A tryptophan sits just ahead of the paired cysteines in thioredoxin, offering a broad aromatic ring for a binder to lean on. Our target is the thioredoxin of Saganbacteria, and our binder is a nanobody.

Target: MHNYQSTKGISDLSVALKSGRPVVVKLGADWCPPCRQMKPILTELKQELDGKAVILDLDIEKNRDLAKQFKVTLIPTTIFYDKSGKVKSVKVGFLSKQQIKRELGL

Starting nanobody: QVQLVESGGGLVQAGGSLRLSCAVSGRTSSVYLTGWFRQAPGKEREFVATISINGRFTLYADSVKGRFTISRDTAKNMVFLQMNSLKIEDTALYYCAVQVGGGGMLLSSEDGYDYWGQGTQVTVSS

Here is the predicted structure of the unmutated complex.
């Protein structure tokens, strides 16, 4: 039996990157329709992947530094970090639940 | 369908100011970004500025930061570009453009903008 630690309550990226779990960050905005379409998908994934991954849905206006770091020119943009906190991949545009799980290796 | 009409272009001295207007009509409920692009003779069209439908997100090209301000009047479906401290290099045909829905919102690439106006000429003289 594995030692379970919840990840669904983690909302700070710096904390997430030290969790020892993969981290998924979606940069978007409430005015952006494909970003809104991803919101329920990310909510479902937070529950489904609790203890397995950290899922963050971040607003591009409130996270301008991260947007600059990744040279974000399209939203939504989704950044996948591995367990060690290193960037694994960056995907642009709408992503389905299946696409996100595939990128995580699930 | 969305129609755009630019106005406010003209001749202005270097160091002067000009305010461009973009009247947006038609299916305006589907517009999520309104932007300004410009094209100088012999050059490719380039991004100038964009503003989100709720007015809270703006983005500017580095060449115009601090001199140009994009704003909107939601009640009148109008978007404005206030251009201050104009330079000869700002001489161009200025286009208003809008982005409607899709699989992603392209913030500063003209490829993401679906409907375009005919343009308004800005000429900056010494």
């Amino acid at each position: 039996m594995h030692n379970y630690q919840s990840t669904k309550g983690i909302s700070d990226l710096s904390v997430a990157l030290k969790s020892g779990r993969p981290v998924v960050v979606k940069l978007g905005a409430d005015w952006c329709p494909p970003c809104r379409q991803m919101k329920p998908i990310l909510t479902e994934l937070k529950q489904e992947l609790d203890g397995k991954a950290v899922i963050l849905d971040l607003d591009i206006e409130k996270n301008r530094d991260l947007a600059k770091q990744f040279k974000v020119t399209l939203i939504p943009t989704t950044i996948f970090y591995d367990k060690s906190g290193k960037v694994k991949s960056v995907k642009v545009g709408f992503l389905s639940k299946q696409q996100i799980k595939r990128e995580l290796g699930l | 369908q969305v129609q755009l009409v630019e106005s406010g272009g003209g001749l202005v001295q270097a160091g002067g100011s000009l305010r461009l207007s973009c009247a947006v009509s038609g299916r305006t409920s589907s517009v999520y970004l309104t932007g300004w692009f410009r094209q100088a003779p012999g050059k490719e069209r380039e991004f100038v500025a964009t503003i989100s439908i709720n007015g809270r997100f703006t983005l500017y090209a580095d060449s115009v930061k601090g001199r140009f301000t994009i704003s909107r009047d939601t009640a009148k479906n109008m978007v404005f570009l206030q251009m201050n401290s104009l330079k000869i290099e700002d001489t161009a045909l200025y286009y208003c453009a809008v982005q409607v829905g899709g699989g992603g919102m392209l913030l500063s690439s003209e490829d993401g903008y679906d409907y375009w106006g005919q343009g308004t000429q800005v000429t900056v003289s010494s």

All structures and binding changes here come from computation, with nothing tested at the bench. Numbering is sequential along each chain, with no antibody scheme.

That tryptophan is the target's Trp31, and all three of the nanobody's CDR loops touch it. CDR3 also makes backbone hydrogen bonds to target Thr73, Ile75 and Phe94. Each mutant is built on the incumbent, the best design so far, and substitutions are always in the nanobody.

## Mutant 1

As a result of Tyr32→Gln/Phe57→Leu/Leu106→Phe, much predicted affinity is lost. Tyr32 in CDR1 and Phe57 in CDR2 both lie against target Trp31, while Leu106 in CDR3 meets target Leu74. Removing two aromatic rings may be costly, but the mutant has no reliable pose to examine.

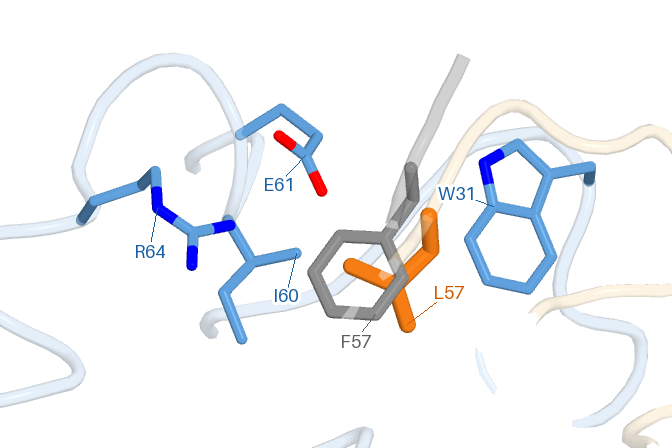
Phe57→Leu near target Trp31 and Ile60, with the old side chain gray, the new one orange and target residues blue. Each close-up shows one of several predicted models, with close polar atoms joined by dashes; the text goes by what most predictions agree on, which may be fewer bonds.

## Mutant 2

The Tyr32→Leu/Leu107→Phe variant is thought to be far less able to bind. Tyr32 had covered target Trp31 and Pro33, and CDR3's Leu107 had rested on target Thr73 and Ile75. The new contacts are uncertain, so we cannot divide the blame.

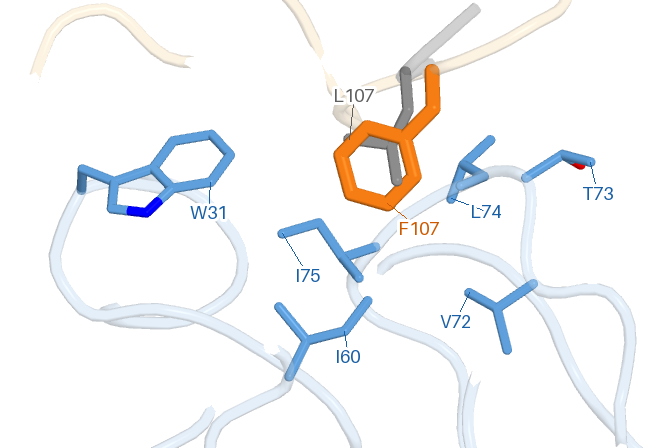
Leu107→Phe near target Thr73 and Ile75.

## Mutant 3

If we introduce Gly104→Thr/Leu107→Phe, we see much looser predicted binding, with no dependable placement. Gly104 in CDR3 only grazes target Pro34 and Leu74 through Pro76. A branched threonine might strain the loop, though Leu107→Phe is again untested alone.

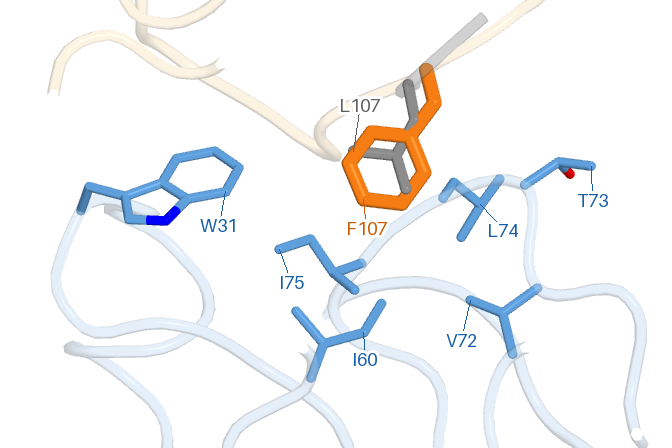
Leu107→Phe with target Ile60, Leu74 and Ile75.

## Mutant 4

With Leu33→Tyr, modelled binding comes out far weaker than the incumbent's. This lone substitution replaces a CDR1 leucine that nestles against target Trp31. No convincing complex forms, perhaps because the larger ring has no room.

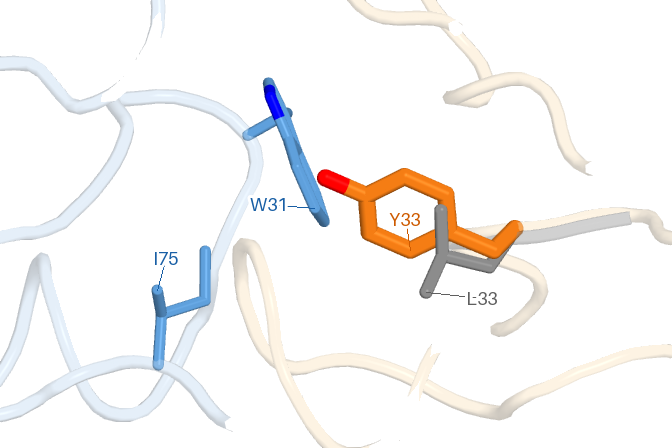
Leu33→Tyr laid onto the earlier design's pose, beside target Trp31 and Ile75.

## Mutant 5

The Tyr32→Leu/Leu33→Ala/Thr58→Ser variant's computed affinity probably sinks far below the incumbent's. CDR2's Thr58 merely brushes target Arg64, whereas the other two lie on target Trp31. Shrinking both plausibly strips cover from that ring, although the pose is unresolved.

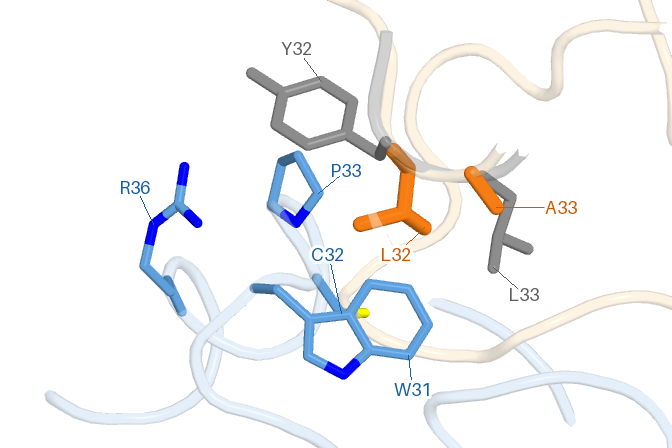
Tyr32→Leu/Leu33→Ala laid onto the earlier design's pose, near target Trp31 and Pro33.

## Mutant 6

As a result of Gly103→Phe, predicted affinity is gained. The CDR3 glycine offered only a backbone hydrogen bond to target Phe94. Phenylalanine keeps that bond and adds packing against target Gly93 and Phe94, which likely explains the gain. This becomes the incumbent.

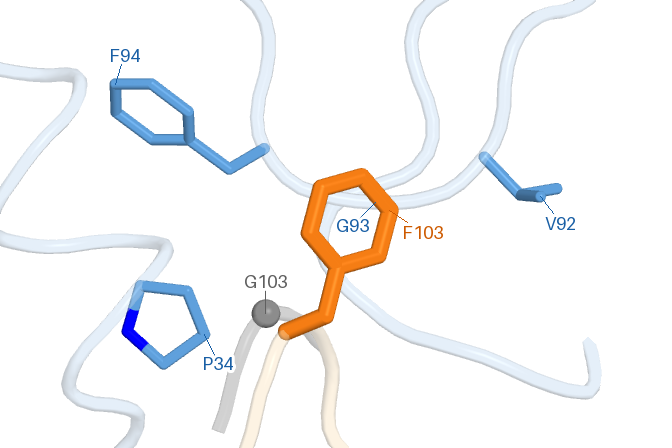
Gly103→Phe beside target Gly93 and Phe94.

## Mutant 7

The Ser52→Ala/Leu107→Arg variant is expected to be much less able to bind. CDR2's Ser52, against target Trp31, loses its hydroxyl, and a charge arrives where leucine met target Ile75. Burying that charge could be expensive, but we have no trustworthy pose to check.

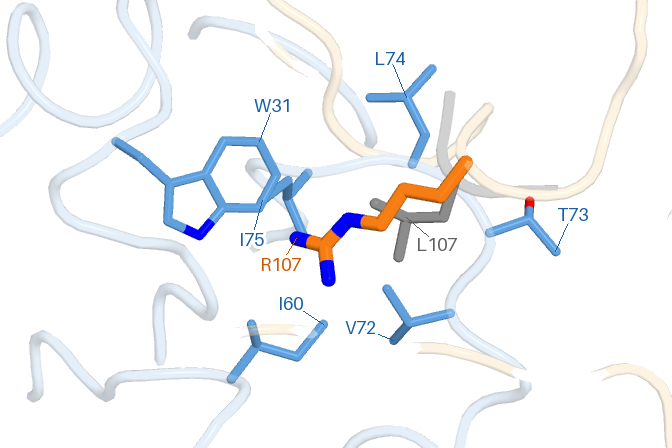
Leu107→Arg laid onto the earlier design's pose, near target Thr73 and Ile75.

## Mutant 8

If we introduce Thr58→Gly/Leu106→Ile, predicted binding holds about steady. In the incumbent, position 58 hydrogen-bonds to target Arg64 through its backbone, which glycine can still do. Isoleucine takes over leucine's contact with target Leu74. Neither substitution is carried forward.

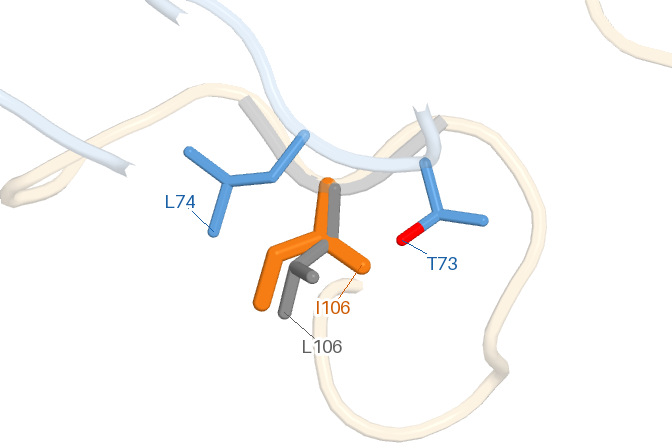
Leu106→Ile beside target Thr73 and Leu74.

## Mutant 9

With Asn54→Arg/Leu107→Tyr, computed binding comes out much weaker, and the placement is uncertain. Asn54 in CDR2 had bordered target Trp31. A long arginine might crowd that ring, or tyrosine's hydroxyl might sit poorly near target Ile75.

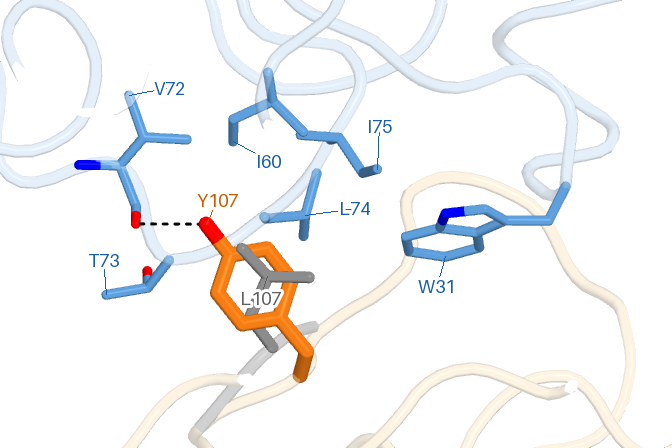
Leu107→Tyr near target Ile60, Thr73 and Ile75.

## Mutant 10

The Ser52→Met/Phe103→Leu/Met105→Ser variant's predicted affinity probably falls far below the incumbent's. CDR3's Met105 had reached target Trp31, Cys32 and Ile75, a span too wide for serine. The other substitutions add bulk beside target Trp31 and remove the ring on target Phe94. Without a credible pose, the causes stay tangled.

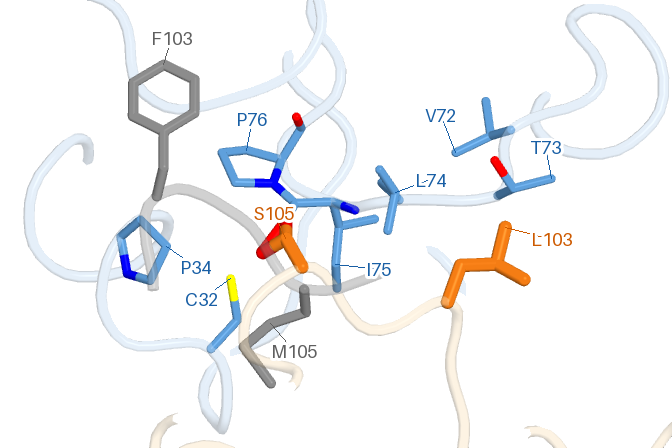
Met105→Ser/Phe103→Leu near target Cys32, Pro34 and Ile75.

## Mutant 11

As a result of Phe103→Leu/Gly104→Gln/Leu106→Met, modelled affinity rises. Position 103 gives up its packing but keeps the backbone bond to target Phe94. Gln104 now lies against target Leu74, which Met106 also touches, and this fuller cover may outweigh the lost ring. All three pass into the new incumbent.

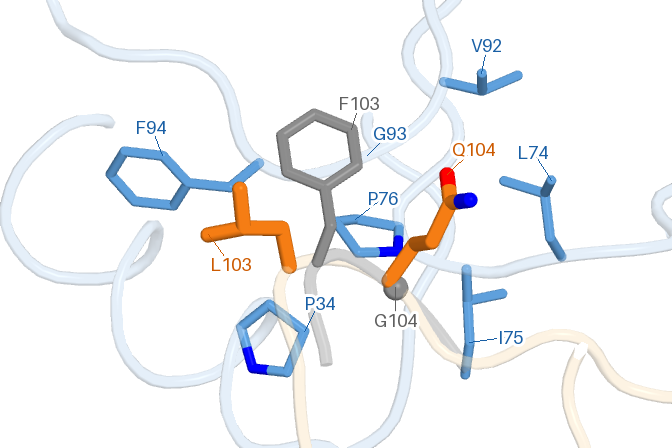
Phe103→Leu/Gly104→Gln near target Leu74, Gly93 and Phe94.

## Mutant 12

The Leu103→Asp/Leu107→Phe variant is predicted to be better able to bind. Asp103 retains the backbone bond to target Phe94. Phe107 keeps leucine's backbone bond and contacts, and extends to target Ile60 and Leu74, while the nanobody's Met105 slips off target Ile75.

The ring seems to fill a hydrophobic patch more completely. Its earlier setbacks may therefore reflect the accompanying substitutions or the different CDR3 around it. We carry both changes forward.

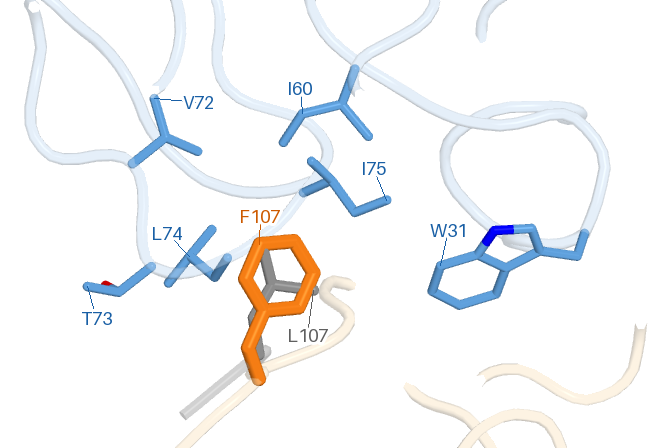
Leu107→Phe among target Ile60, Thr73, Leu74 and Ile75.

## Mutant 13

If we introduce Phe57→Trp/Met105→Leu, we see tighter predicted binding. Leu105 reproduces methionine's contacts with target Trp31 and Cys32 and its backbone bond to target Ile75. The broader Trp57 keeps target Trp31 and Ile60 and also reaches Glu61 and Arg64.

Nearby, the nanobody's Asn54 gains a hydrogen bond and its Arg56 a salt bridge, both to target Glu61, while its Thr58 loses the bond to target Arg64. The new contacts point to CDR2, though neither substitution is tested alone. This is our new incumbent.

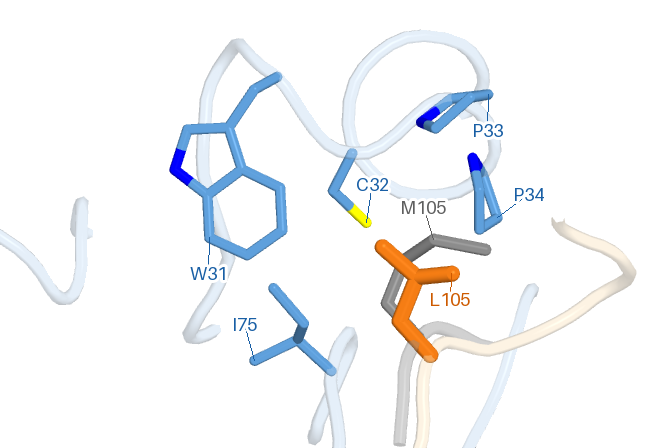
Met105→Leu beside target Trp31, Cys32 and Ile75.

## Mutant 14

With Trp57→Leu/Phe107→Glu, modelled binding comes out far weaker than the incumbent's. Both rings that touch target Ile60 disappear, and a carboxylate replaces the one resting on target Val72 through Ile75. That looks a poor match for a greasy surface, though no clear pose emerges.

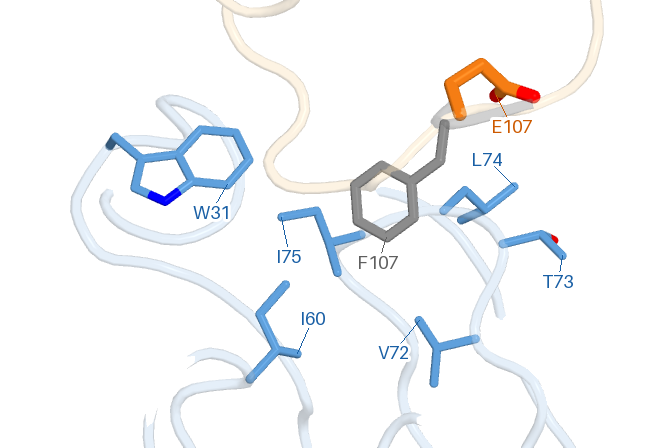
Phe107→Glu laid onto the earlier design's pose, near target Ile60, Val72 and Ile75.

## Mutant 15

The Gly102→Glu/Leu105→Ile/Phe107→Leu variant's computed affinity probably drops well below the incumbent's. Glu102 in CDR3, like the glycine, hardly meets target Pro34, and Ile105 adds contact with target Ile75. But Leu107 cannot reach target Ile60 or Leu74, and the nanobody's Arg56 and Trp57 let go of target Arg64. Losing the ring may loosen both loops.

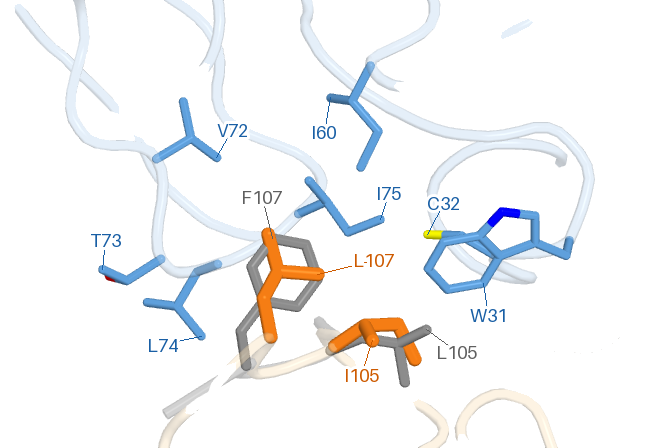
Phe107→Leu/Leu105→Ile near target Trp31, Ile60 and Ile75.

## Mutant 16

As a result of Asp103→Leu/Leu105→Glu, a great deal of predicted affinity is lost. Both backbone bonds survive, but position 103 stops packing against target Phe94, and Glu105 keeps target Cys32 while leaving Trp31. The nanobody's Tyr32 and Ile53 move onto that ring as its Asn54 moves off, and its Trp57 leaves target Glu61. Leu103 served in an earlier incumbent, so the charge at 105 is the likelier cause.

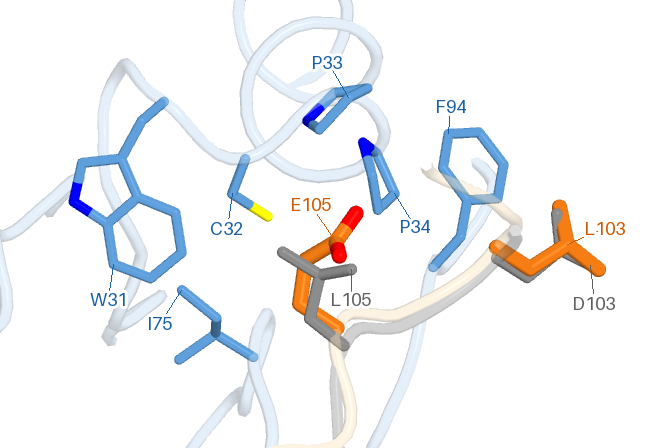
Leu105→Glu/Asp103→Leu near target Trp31, Cys32 and Phe94.

## Mutant 17

The Ser52→Tyr/Phe107→Tyr variant is expected to be far less able to bind. A bulky ring replaces the small serine against target Trp31, and position 107 brings a hydroxyl to the patch around target Ile60 and Ile75. Either could disturb the fit, and the pose is too uncertain to say which.

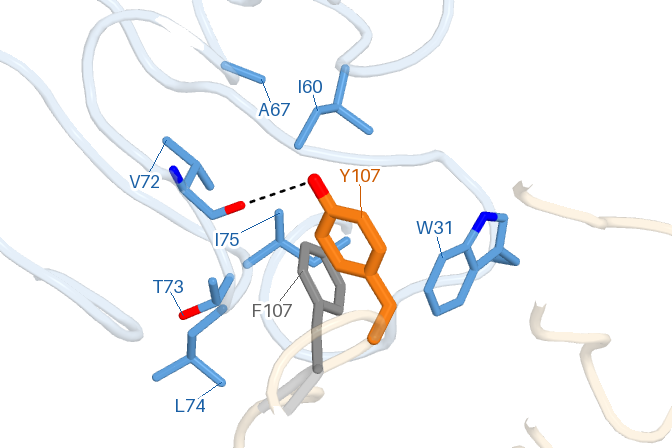
Phe107→Tyr near target Ile60, Ala67 and Ile75.

## Mutant 18

If we introduce Ser52→Leu/Asn54→His/Trp57→Ala, we see much looser modelled binding and no settled complex. All three positions had touched target Trp31. Alanine cannot cover what tryptophan did, and histidine may not reproduce asparagine's bond to target Glu61.

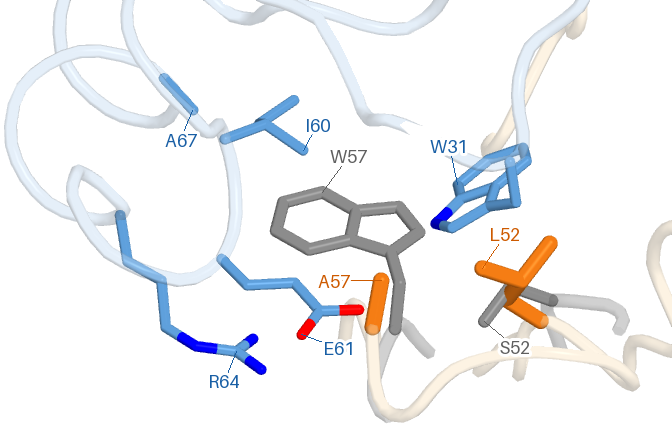
Trp57→Ala/Ser52→Leu laid onto the earlier design's pose, near target Trp31, Ile60 and Glu61.

## Mutant 19

With Tyr32→Phe/Met106→Leu/Ser108→Val, predicted binding comes out weaker than the incumbent's. Phe32 still meets target Pro33, and Leu106 still meets target Leu74. In CDR3, Val108 turns a glancing touch on target Thr73 into packing, and Gln104 gains target Gly93. Only the nanobody's Arg56 loses packing, on target Glu61, so the contacts do not readily explain the decline.

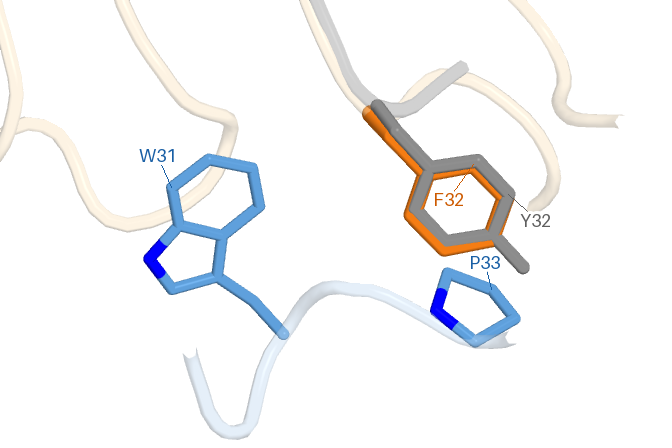
Tyr32→Phe beside target Trp31 and Pro33.

## What the target wants

The best design is mutant 13, which carries Phe57→Trp/Gly103→Asp/Gly104→Gln/Met105→Leu/Leu106→Met/Leu107→Phe. It has a confidently modelled interface and is predicted to bind far better than the starting nanobody.

Final nanobody: QVQLVESGGGLVQAGGSLRLSCAVSGRTSSVYLTGWFRQAPGKEREFVATISINGRWTLYADSVKGRFTISRDTAKNMVFLQMNSLKIEDTALYYCAVQVGGDQLMFSSEDGYDYWGQGTQVTVSS

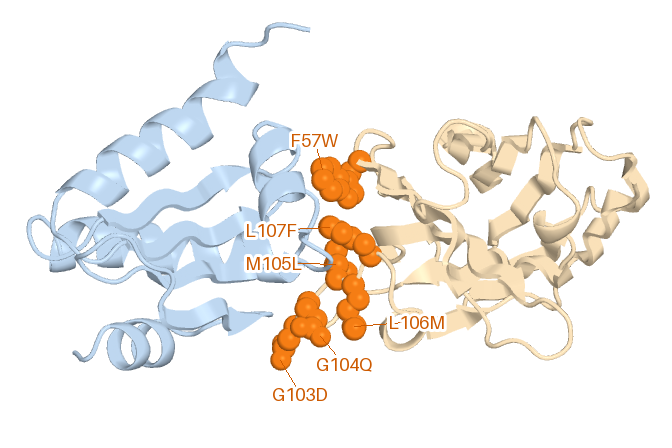
The whole final complex, with the target pale blue, the binder pale orange and side chains that differ from the start as orange spheres.

The predictions favor surrounding target Trp31 with the nanobody's Leu33, a small Ser52, Asn54, a broad aromatic at 57 and leucine or methionine at 105. Beside them, the nanobody's Tyr32 covers target Pro33, and its Asn54 and Arg56 supply polar partners for target Glu61.

They also favor a CDR3 whose backbone at 103, 105 and 107 bonds to target Phe94, Ile75 and Thr73. Position 103 accepts quite different side chains. Gln104 and a nonpolar residue at 106 cover target Leu74, while phenylalanine at 107 bridges target Ile60 and the Val72 to Ile75 loop.

Most substitutions come in groups, so the warnings are largely inferences. The predictions argue against tyrosine at 33, replacing Tyr32 or Ser52, shrinking the ring at 57, and putting polar or charged side chains at 105 or 107.